The binder, an antibody Fv, covers a run of strands and the adjoining helices on its target, a DUF6894 domain-containing protein from Alphaproteobacteria. This surface mixes exposed backbone and hydrophobic side chains with scattered polar groups. All structures and binding outcomes described here are computed predictions, and none has been measured.

Target sequence: MPHYHLNIYNGHGDTPDAEGRDFPDQAAAHEQAIAGIRSMLSEEALTGAIDLCGRIEIVADDGAIVAVVPFSDAVAIRSPHPPA

Starting design: VH: QVQLVESGGGVVQPGRSLRLSCAASGFTVTTYDMHWVRQAPGKGLEWVALISGDGSNKYYADSVKGRFTISRDNSKNTVYLQVNTLRAEDTALYYCARALTFGNPFYAGIFLYWGQGTLVTVSS VL: QSVLTQPPSVSAAPGQMVTISCSGSSSNIGSNYVSWYQHLPGTAPKLLIYDNSTRLSGIPDRFSGSKSGTSVTLGITGLQTGDEADYYCGTWDISLNRAVFGGGTKLTVL

Co-folded model of the target and the binder:
């Protein structure tokens, strides 16, 4: 199983995933990244704000980036306005 | 180890067809948007086509629309570009490229992995 | 002609710096993140910078990127002869619904 680190970058700096974990594939790492972003955004929303400025970098053990998951991928924002 | 290996290029007469292949390893082609980008001799990079990770969207450059078709075979982890009704201006080195993100629209034109390219020469 | 405009060439001596501009519009650079590629003849293009300014891992910090409005700039300091290459900016255009590149800039180190 490939081993990946899910490193968080937002407006306050880096939150590295020092240990990483094994995943079946990159799609599984993506699903975990989405879940982590949703968890962070839901906690932030409790304080009245959602900041989509951020990303998770999925990296291999050698530090090579294999994909990027922007925070905006984890949620859809829809206006409550009816069509004009 | 992510690799993209293009094949299927060659020397052909105008009006003929080729099928270009991009064999992927180290990832599953349905996970990412996959692209073709070409470079004519002495010219810059030109985007050609994409197939979205879920296969629901295919987009083409105006210069190839109606003549080129992007497709894939998920069981072979391979993307194809069918290049029909070839013209002299289609002479180029054709690269396969994998997106950086999992379909994010703001990152849509950003390519992390590229193959070595396969050469198509259209001459009479 | 390319959708994004780059100078055709730039040059400087080893150890000096250069900047490479890339101009677009609100439908491309103004709406989407920009990437920069180094292209050495006989090799595949190499992603240097994504999301306007973030270097890919392993890219030296003497490469930098910035964005202002509908223009982006690649900066290269401490030039080395190995930096001689073609450099391309790239992004998505929401009006054309496609990826677009600049025409490329040939860097010569003399």
């Amino acid at each position: 199983m490939p081993h990946y680190h899910l490193n968080i970058y937002n407006g306050h700096g880096d939150t590295p995933d020092a240990e990483g974990r094994d995943f079946p594939d990159q799609a599984a790492a993506h699903e975990q990244a989405i879940a982590g972003i949703r968890s962070m955004l839901s906690e932030e929303a409790l304080t009245g704000a959602i900041d989509l400025c951020g990303r998770i970098e999925i990296v291999a053990d050698d530090g090579a980036i294999v994909a990027v998951v922007p925070f905006s991928d984890a949620v859809a924002i829809r206006s409550p306005h009816p069509p004009a | 180890q992510v690799q993209l290996v293009e094949s299927g290029g060659g020397v052909v007469q105008p009006g003929r067809s080729l099928r270009l292949s991009c064999a992927a390893s180290g990832f599953t082609v349905t996970t990412y948007d996959m692209h073709w980008v070409r470079q004519a001799p002495g010219k810059g990079l030109e985007w050609v086509a994409l197939i979205s990770g879920d296969g629901s969207n295919k987009y083409y450059a105006d210069s190839v629309k109606g003549r080129f078709t992007i497709s894939r075979d998920n069981s072979k982890n391979t993307v194809y570009l069918q290049v029909n009704t070839l013209r002299a201006e289609d002479t180029a080195l054709y690269y396969c490229a994998r997106a950086l993100t999992f379909g994010n629209p703001f990152y849509a034109g950003i390519f992390l992995y590229w193959g070595q390219g396969t050469l198509v020469t259209v001459s009479s | 002609q390319s959708v994004l405009t780059q100078p055709p060439s730039v040059s400087a001596a080893p150890g000096q710096m250069v900047t490479i501009s890339c101009s677009g519009s609100s439908s491309n650079i103004g709406s989407n993140y920009v990437s920069w590629y180094q292209h050495l003849p006989g090799t595949a293009p190499k992603l240097l910078i994504y999301d306007n300014s973030t270097r890919l891992s392993g890219i030296p910090d003497r490469f930098s990127g910035s964005k202002s409005g509908t223009s982006v700039t690649l900066g290269i300091t401490g030039l080395q002869t190995g930096d001689e290459a073609d450099y391309y900016c790239g992004t998505w255009d929401i009006s054309l619904n496609r990826a677009v590149f600049g025409g490329g800039t040939k860097l010569t180190v003399l």

Binder residues carry the prefix HC (heavy chain) or LC (light chain) and are numbered sequentially along each chain, not by an antibody scheme. Unprefixed residues belong to the target. Initially, CDR-H3 lies along the strand from V66 to P70, CDR-H1 meets the helix bearing Q26 and A27, and CDR-L2 sits near G63 and I65. Each design is built on and compared with the best so far, the incumbent.

HC G26->K / LC Y50->L / LC S57->T leaves computed binding about level and is not retained. The lysine's backbone hydrogen-bonds to Q26. Leucine gives up the framework tyrosine's bond to E57 and its packing against I65 and V68, while threonine trades backbone bonds at G63 and I65 for a bond to E57 and contact with I65. HC R98 also releases Q26, and HC L112 leaves V66. Gains and losses may simply cancel.

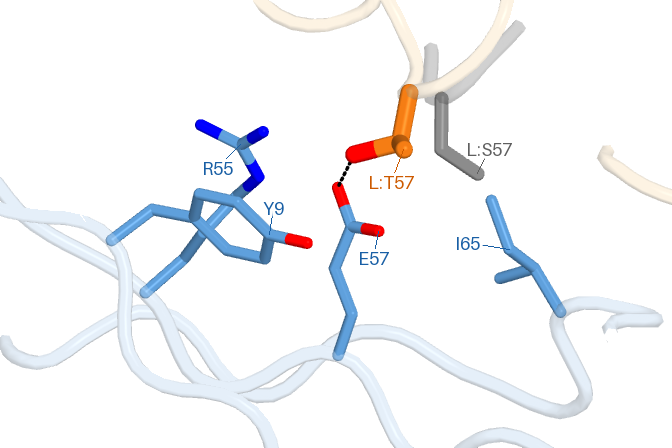
LC S57->T near Y9, R55, E57 and I65, with the old side chain in gray, the new one in orange and target residues in blue. Dashes in these pictures mark polar contacts in a single prediction; the text counts only contacts that most of the models share.

With HC N104->R / LC L56->F / LC S57->Y, the modelled interaction gets much weaker. No reliable pose emerges, so only the old contacts offer clues. HC N104, in CDR-H3, rests against P70 and hydrogen-bonds to S72 and D73. Arginine could complement D73 but may be too long, and the new aromatic rings could crowd CDR-L2 against I65.

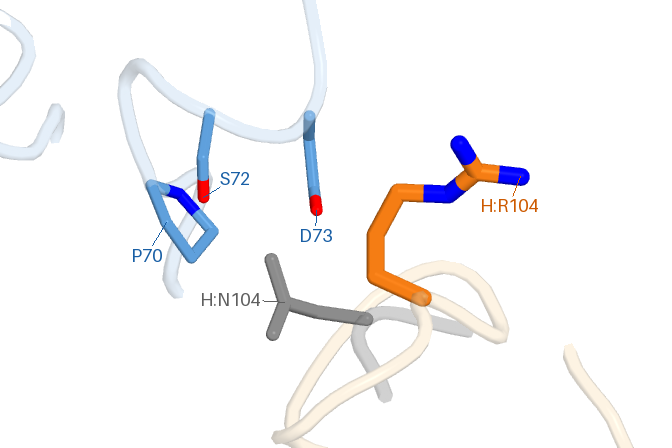
HC N104->R beside P70, S72 and D73.

HC F102->Q / HC Y107->W / LC T54->Q comes out behind in the prediction, and its placement is uncertain. HC F102 normally nestles among H30, I58, A67 and V69, a largely hydrophobic patch that plausibly suits glutamine poorly. However, the ring on P70 is enlarged too, and a residue at the fringe of R55 and E57 is lengthened, so the cause is not isolated.

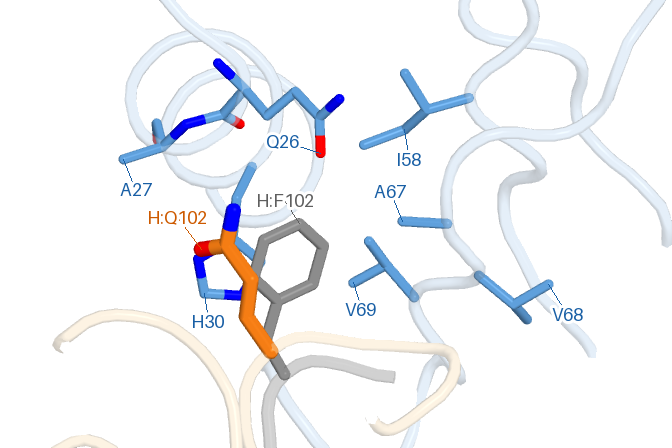
HC F102->Q overlaid on the earlier pose, among target residues including H30, I58, A67 and V69.

HC N104->F alone is expected to reduce affinity. The binder can no longer be positioned with confidence. A phenyl ring cannot reproduce the amide's hydrogen bonds to S72 and D73, suggesting that this site needs polarity, compactness or both.

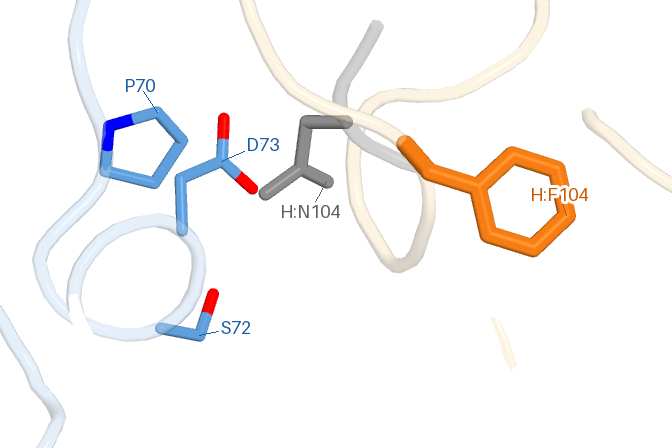
HC N104->F next to P70, S72 and D73.

Computed binding also goes down with HC N104->T / LC T54->W, again without a dependable pose. Threonine is small and polar, but it branches early and may not reach asparagine's partners. The bulky tryptophan near R55 and E57 could equally be responsible.

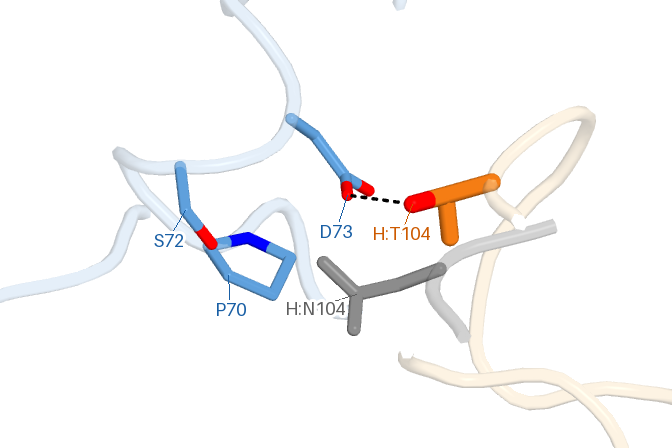
HC N104->T with P70, S72 and D73.

HC F102->H / HC N104->M / LC T54->W falls far behind in the prediction, and its contacts cannot be assigned. Histidine offers the hydrophobic patch a smaller, more polar ring, while methionine has no donor for D73. Disturbing both CDR-H3 contacts together may compound the cost.

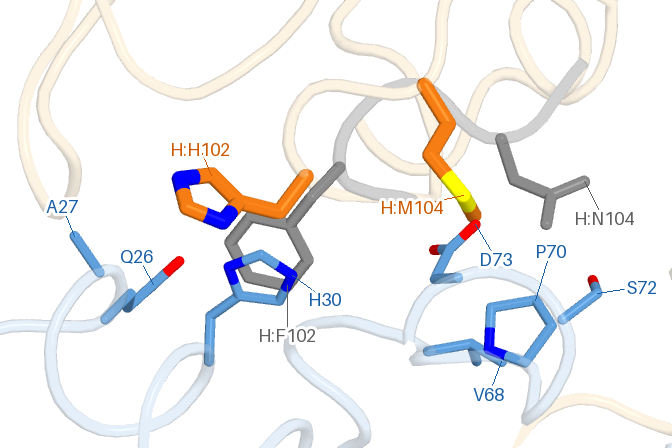
HC F102->H / HC N104->M overlaid on the earlier pose, near H30, V68, P70, S72 and D73.

LC S57->N is expected to enhance affinity and becomes the incumbent. Serine hydrogen-bonds to the backbone of both G63 and I65, whereas asparagine retains only the bond to G63. An amide is well suited to exposed loop backbone, but these contacts do not explain the gain.

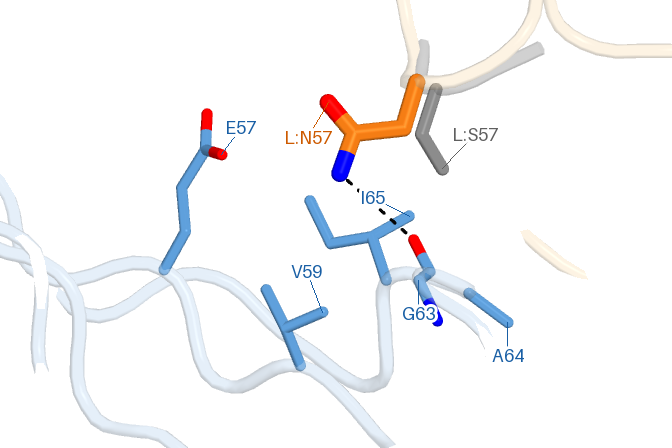
LC S57->N beside E57, V59, G63, A64 and I65.

Under HC F102->T / HC N104->T, computed binding drops sharply and the pose is unresolved. Threonine probably fills little of the space between H30 and V69, and the amide serving S72 and D73 disappears as well.

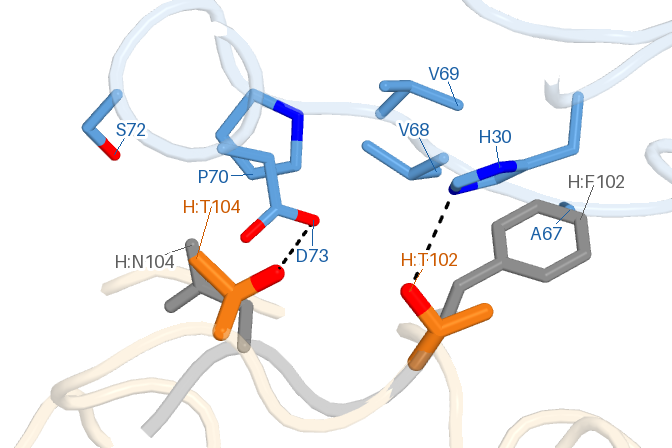
HC F102->T / HC N104->T near H30, A67, V69, P70, S72 and D73.

HC T31->S makes no appreciable difference to predicted affinity, so the incumbent stands. Without threonine's methyl group, this CDR-H1 residue only grazes A27. The original packing therefore seems to contribute little.

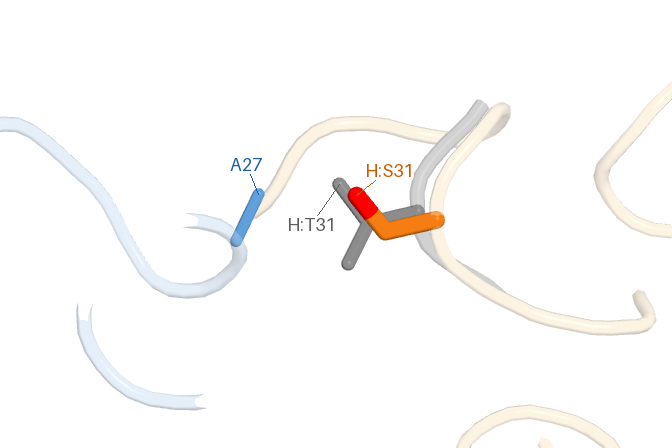
HC T31->S opposite A27.

The modelled interaction gets far weaker with HC L100->Y / HC F102->L / LC Y50->S, which yields no trustworthy arrangement. HC L100 lies against V68 and pairs with it backbone to backbone, a geometry that a larger ring might disrupt. The other substitutions remove the phenyl ring from its patch and a tyrosine that, in the incumbent, hydrogen-bonds to R55 and E57 and leans on R55 and V68.

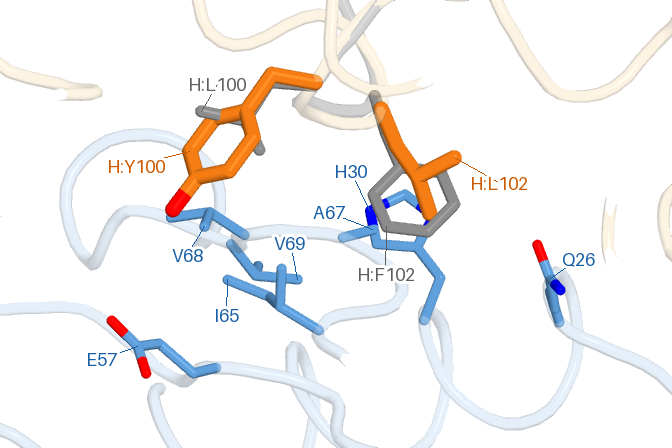
HC L100->Y / HC F102->L overlaid on the earlier pose, near H30, A67, V68 and V69.

HC Y32->F / HC Y113->F comes out ahead in the prediction and is carried forward. Each substitution removes a hydroxyl. HC F32, in CDR-H1, packs against Q26 instead of hydrogen-bonding to it and stays on A67. HC F113, in CDR-H3, exchanges a bond to the I65 backbone for contact with V66. Burying a hydroxyl costs its interactions with water, so plain rings may fit better, although their separate contributions are unknown.

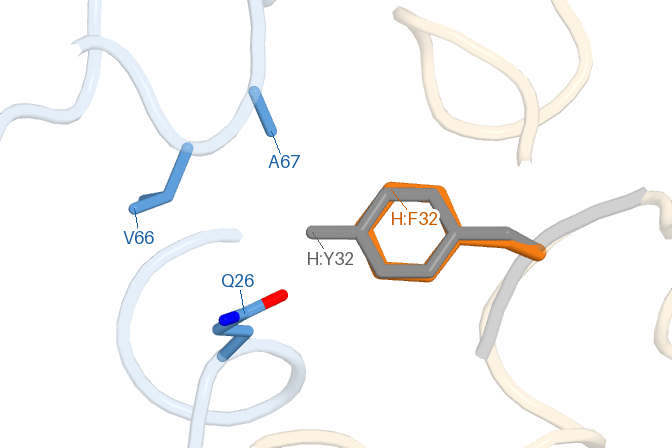
HC Y32->F beside Q26, V66 and A67.

HC Y107->L / HC F113->G / LC Y50->Q is expected to reduce affinity greatly, and its binding mode is unclear. It strips aromatic rings from P70, from V66 and from the site around R55 and V68. The lost surface is a likely cause, and glycine may also loosen the base of CDR-H3.

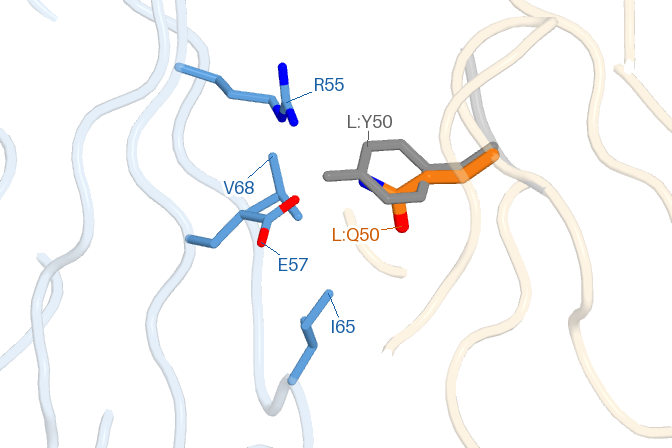
LC Y50->Q overlaid on the earlier pose, with R55, E57, I65 and V68.

Computed binding goes up with HC F106->K / LC T54->F / LC L56->I, making it the incumbent. Where threonine only skirted R55 and E57, LC F54 lies against R55, and aromatic faces pair well with arginine. That contact is a plausible but unproven source of the gain. HC 106 makes no lasting target contact as either residue, and LC I56 draws back from I65. HC N104 loses P70 and S72 but still holds D73.

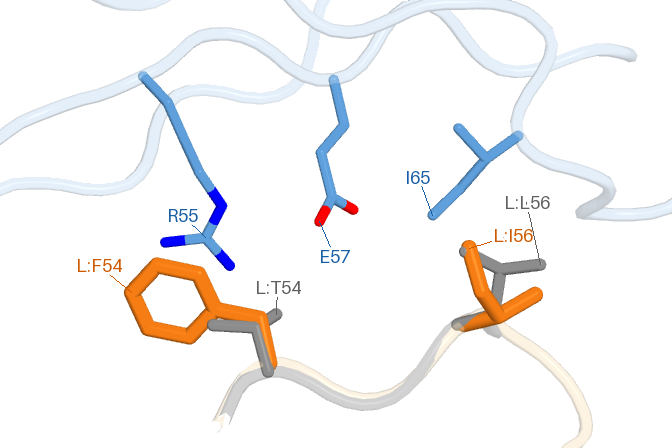
LC T54->F / LC L56->I near R55, E57 and I65.

HC T101->I / HC F102->L / HC N104->Q leaves the modelled interaction much weaker, with no settled pose. Conservative as they look, these substitutions enlarge the residue on V68 and P70, replace the flat ring in the hydrophobic patch and lengthen the amide facing D73. This stretch of CDR-H3 appears to depend on precise shape.

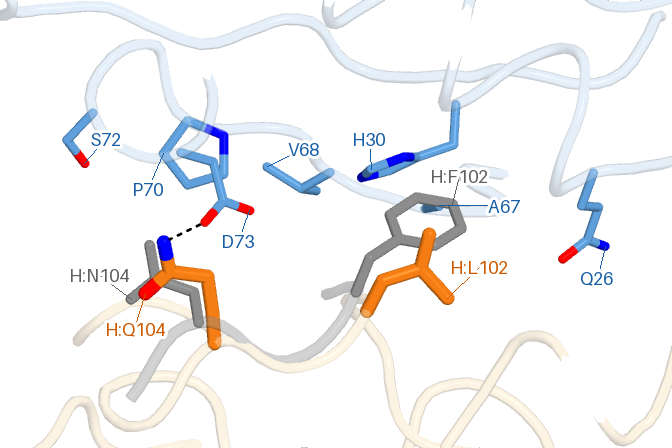
HC F102->L / HC N104->Q near H30, A67, V68, P70 and D73.

HC S56->D / HC F113->Y / LC N57->S comes out behind in the prediction. The CDR-H2 position stays clear of the target. Tyrosine regains the I65 backbone bond at the expense of packing on V66, serine touches I65 but lacks asparagine's bond to G63, and HC R98 loses Q26. The result is consistent with the earlier gains, though it isolates neither reversal.

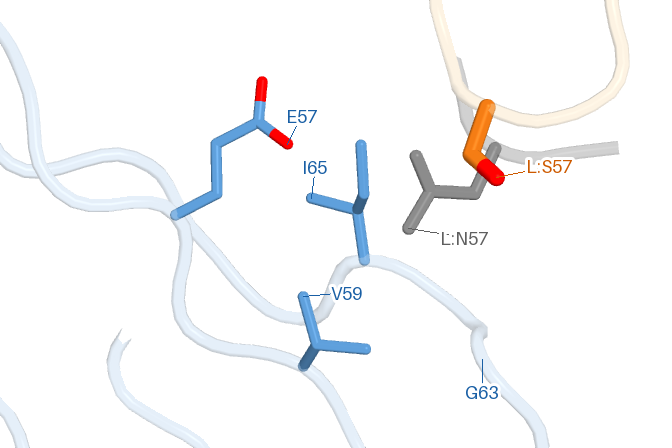
LC N57->S beside E57, V59, G63 and I65.

With HC L100->I / HC F102->L / LC N57->S, computed binding goes down steeply. Isoleucine preserves both the backbone pairing and the packing at V68, and serine keeps the G63 bond while leaving I65. HC L102, however, reaches only H30 and abandons I58, A67 and V69. The underfilled patch is the likeliest explanation.

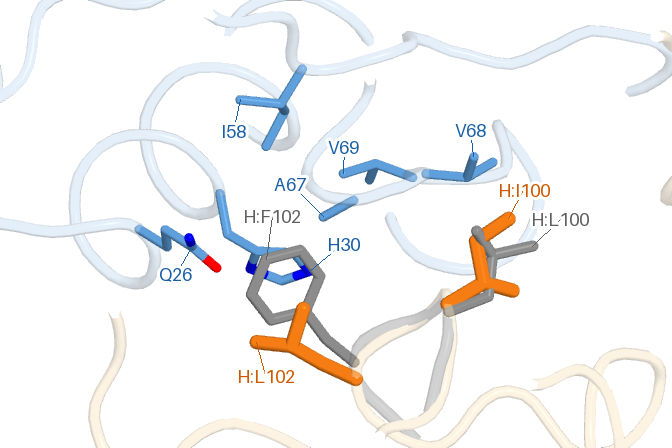
HC F102->L / HC L100->I among H30, I58, A67, V68 and V69.

The best design overall carries HC Y32->F / HC F106->K / HC Y113->F / LC T54->F / LC L56->I / LC S57->N. It comes out far ahead of the start in the prediction, with a confidently modelled interface.

Final design: VH: QVQLVESGGGVVQPGRSLRLSCAASGFTVTTFDMHWVRQAPGKGLEWVALISGDGSNKYYADSVKGRFTISRDNSKNTVYLQVNTLRAEDTALYYCARALTFGNPKYAGIFLFWGQGTLVTVSS VL: QSVLTQPPSVSAAPGQMVTISCSGSSSNIGSNYVSWYQHLPGTAPKLLIYDNSFRINGIPDRFSGSKSGTSVTLGITGLQTGDEADYYCGTWDISLNRAVFGGGTKLTVL

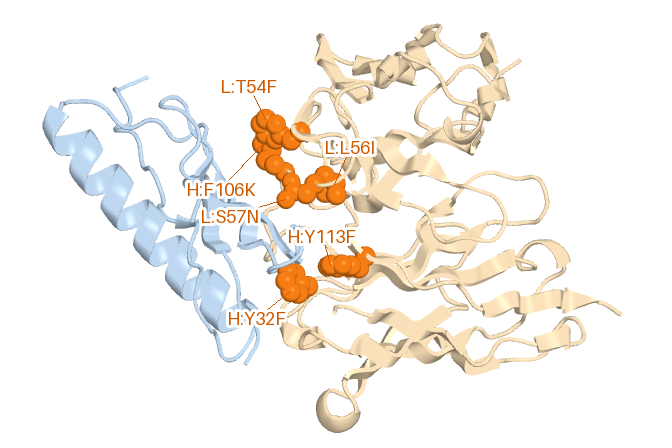
The whole final complex, with the target in pale blue, the binder in pale orange and side chains that differ from the start as orange spheres.

The predictions favor a binder that keeps its CDR-H3 core intact along the target strand. HC L100 pairs with the V68 backbone, HC R98 bonds to Q26 and the V66 backbone, and HC T101 and HC Y107 cover P70. The patch formed by H30, I58, A67 and V69 appears to want phenylalanine at HC 102, and D73 a compact amide at HC 104. Every design altering either falls behind, although only HC 104 is tested alone.

Around that core, the predictions favor asparagine at LC 57 against the G63 backbone and, as parts of combined changes, phenylalanine at HC 32 and HC 113 over A67 and V66 and at LC 54 against R55. Tyrosine at LC 50 suits R55 and E57, though leucine is tolerated in one combination, and HC 31 accepts serine or threonine. They argue against smaller or more polar residues at HC 102, replacing the asparagine at HC 104, and removing several interface rings at once.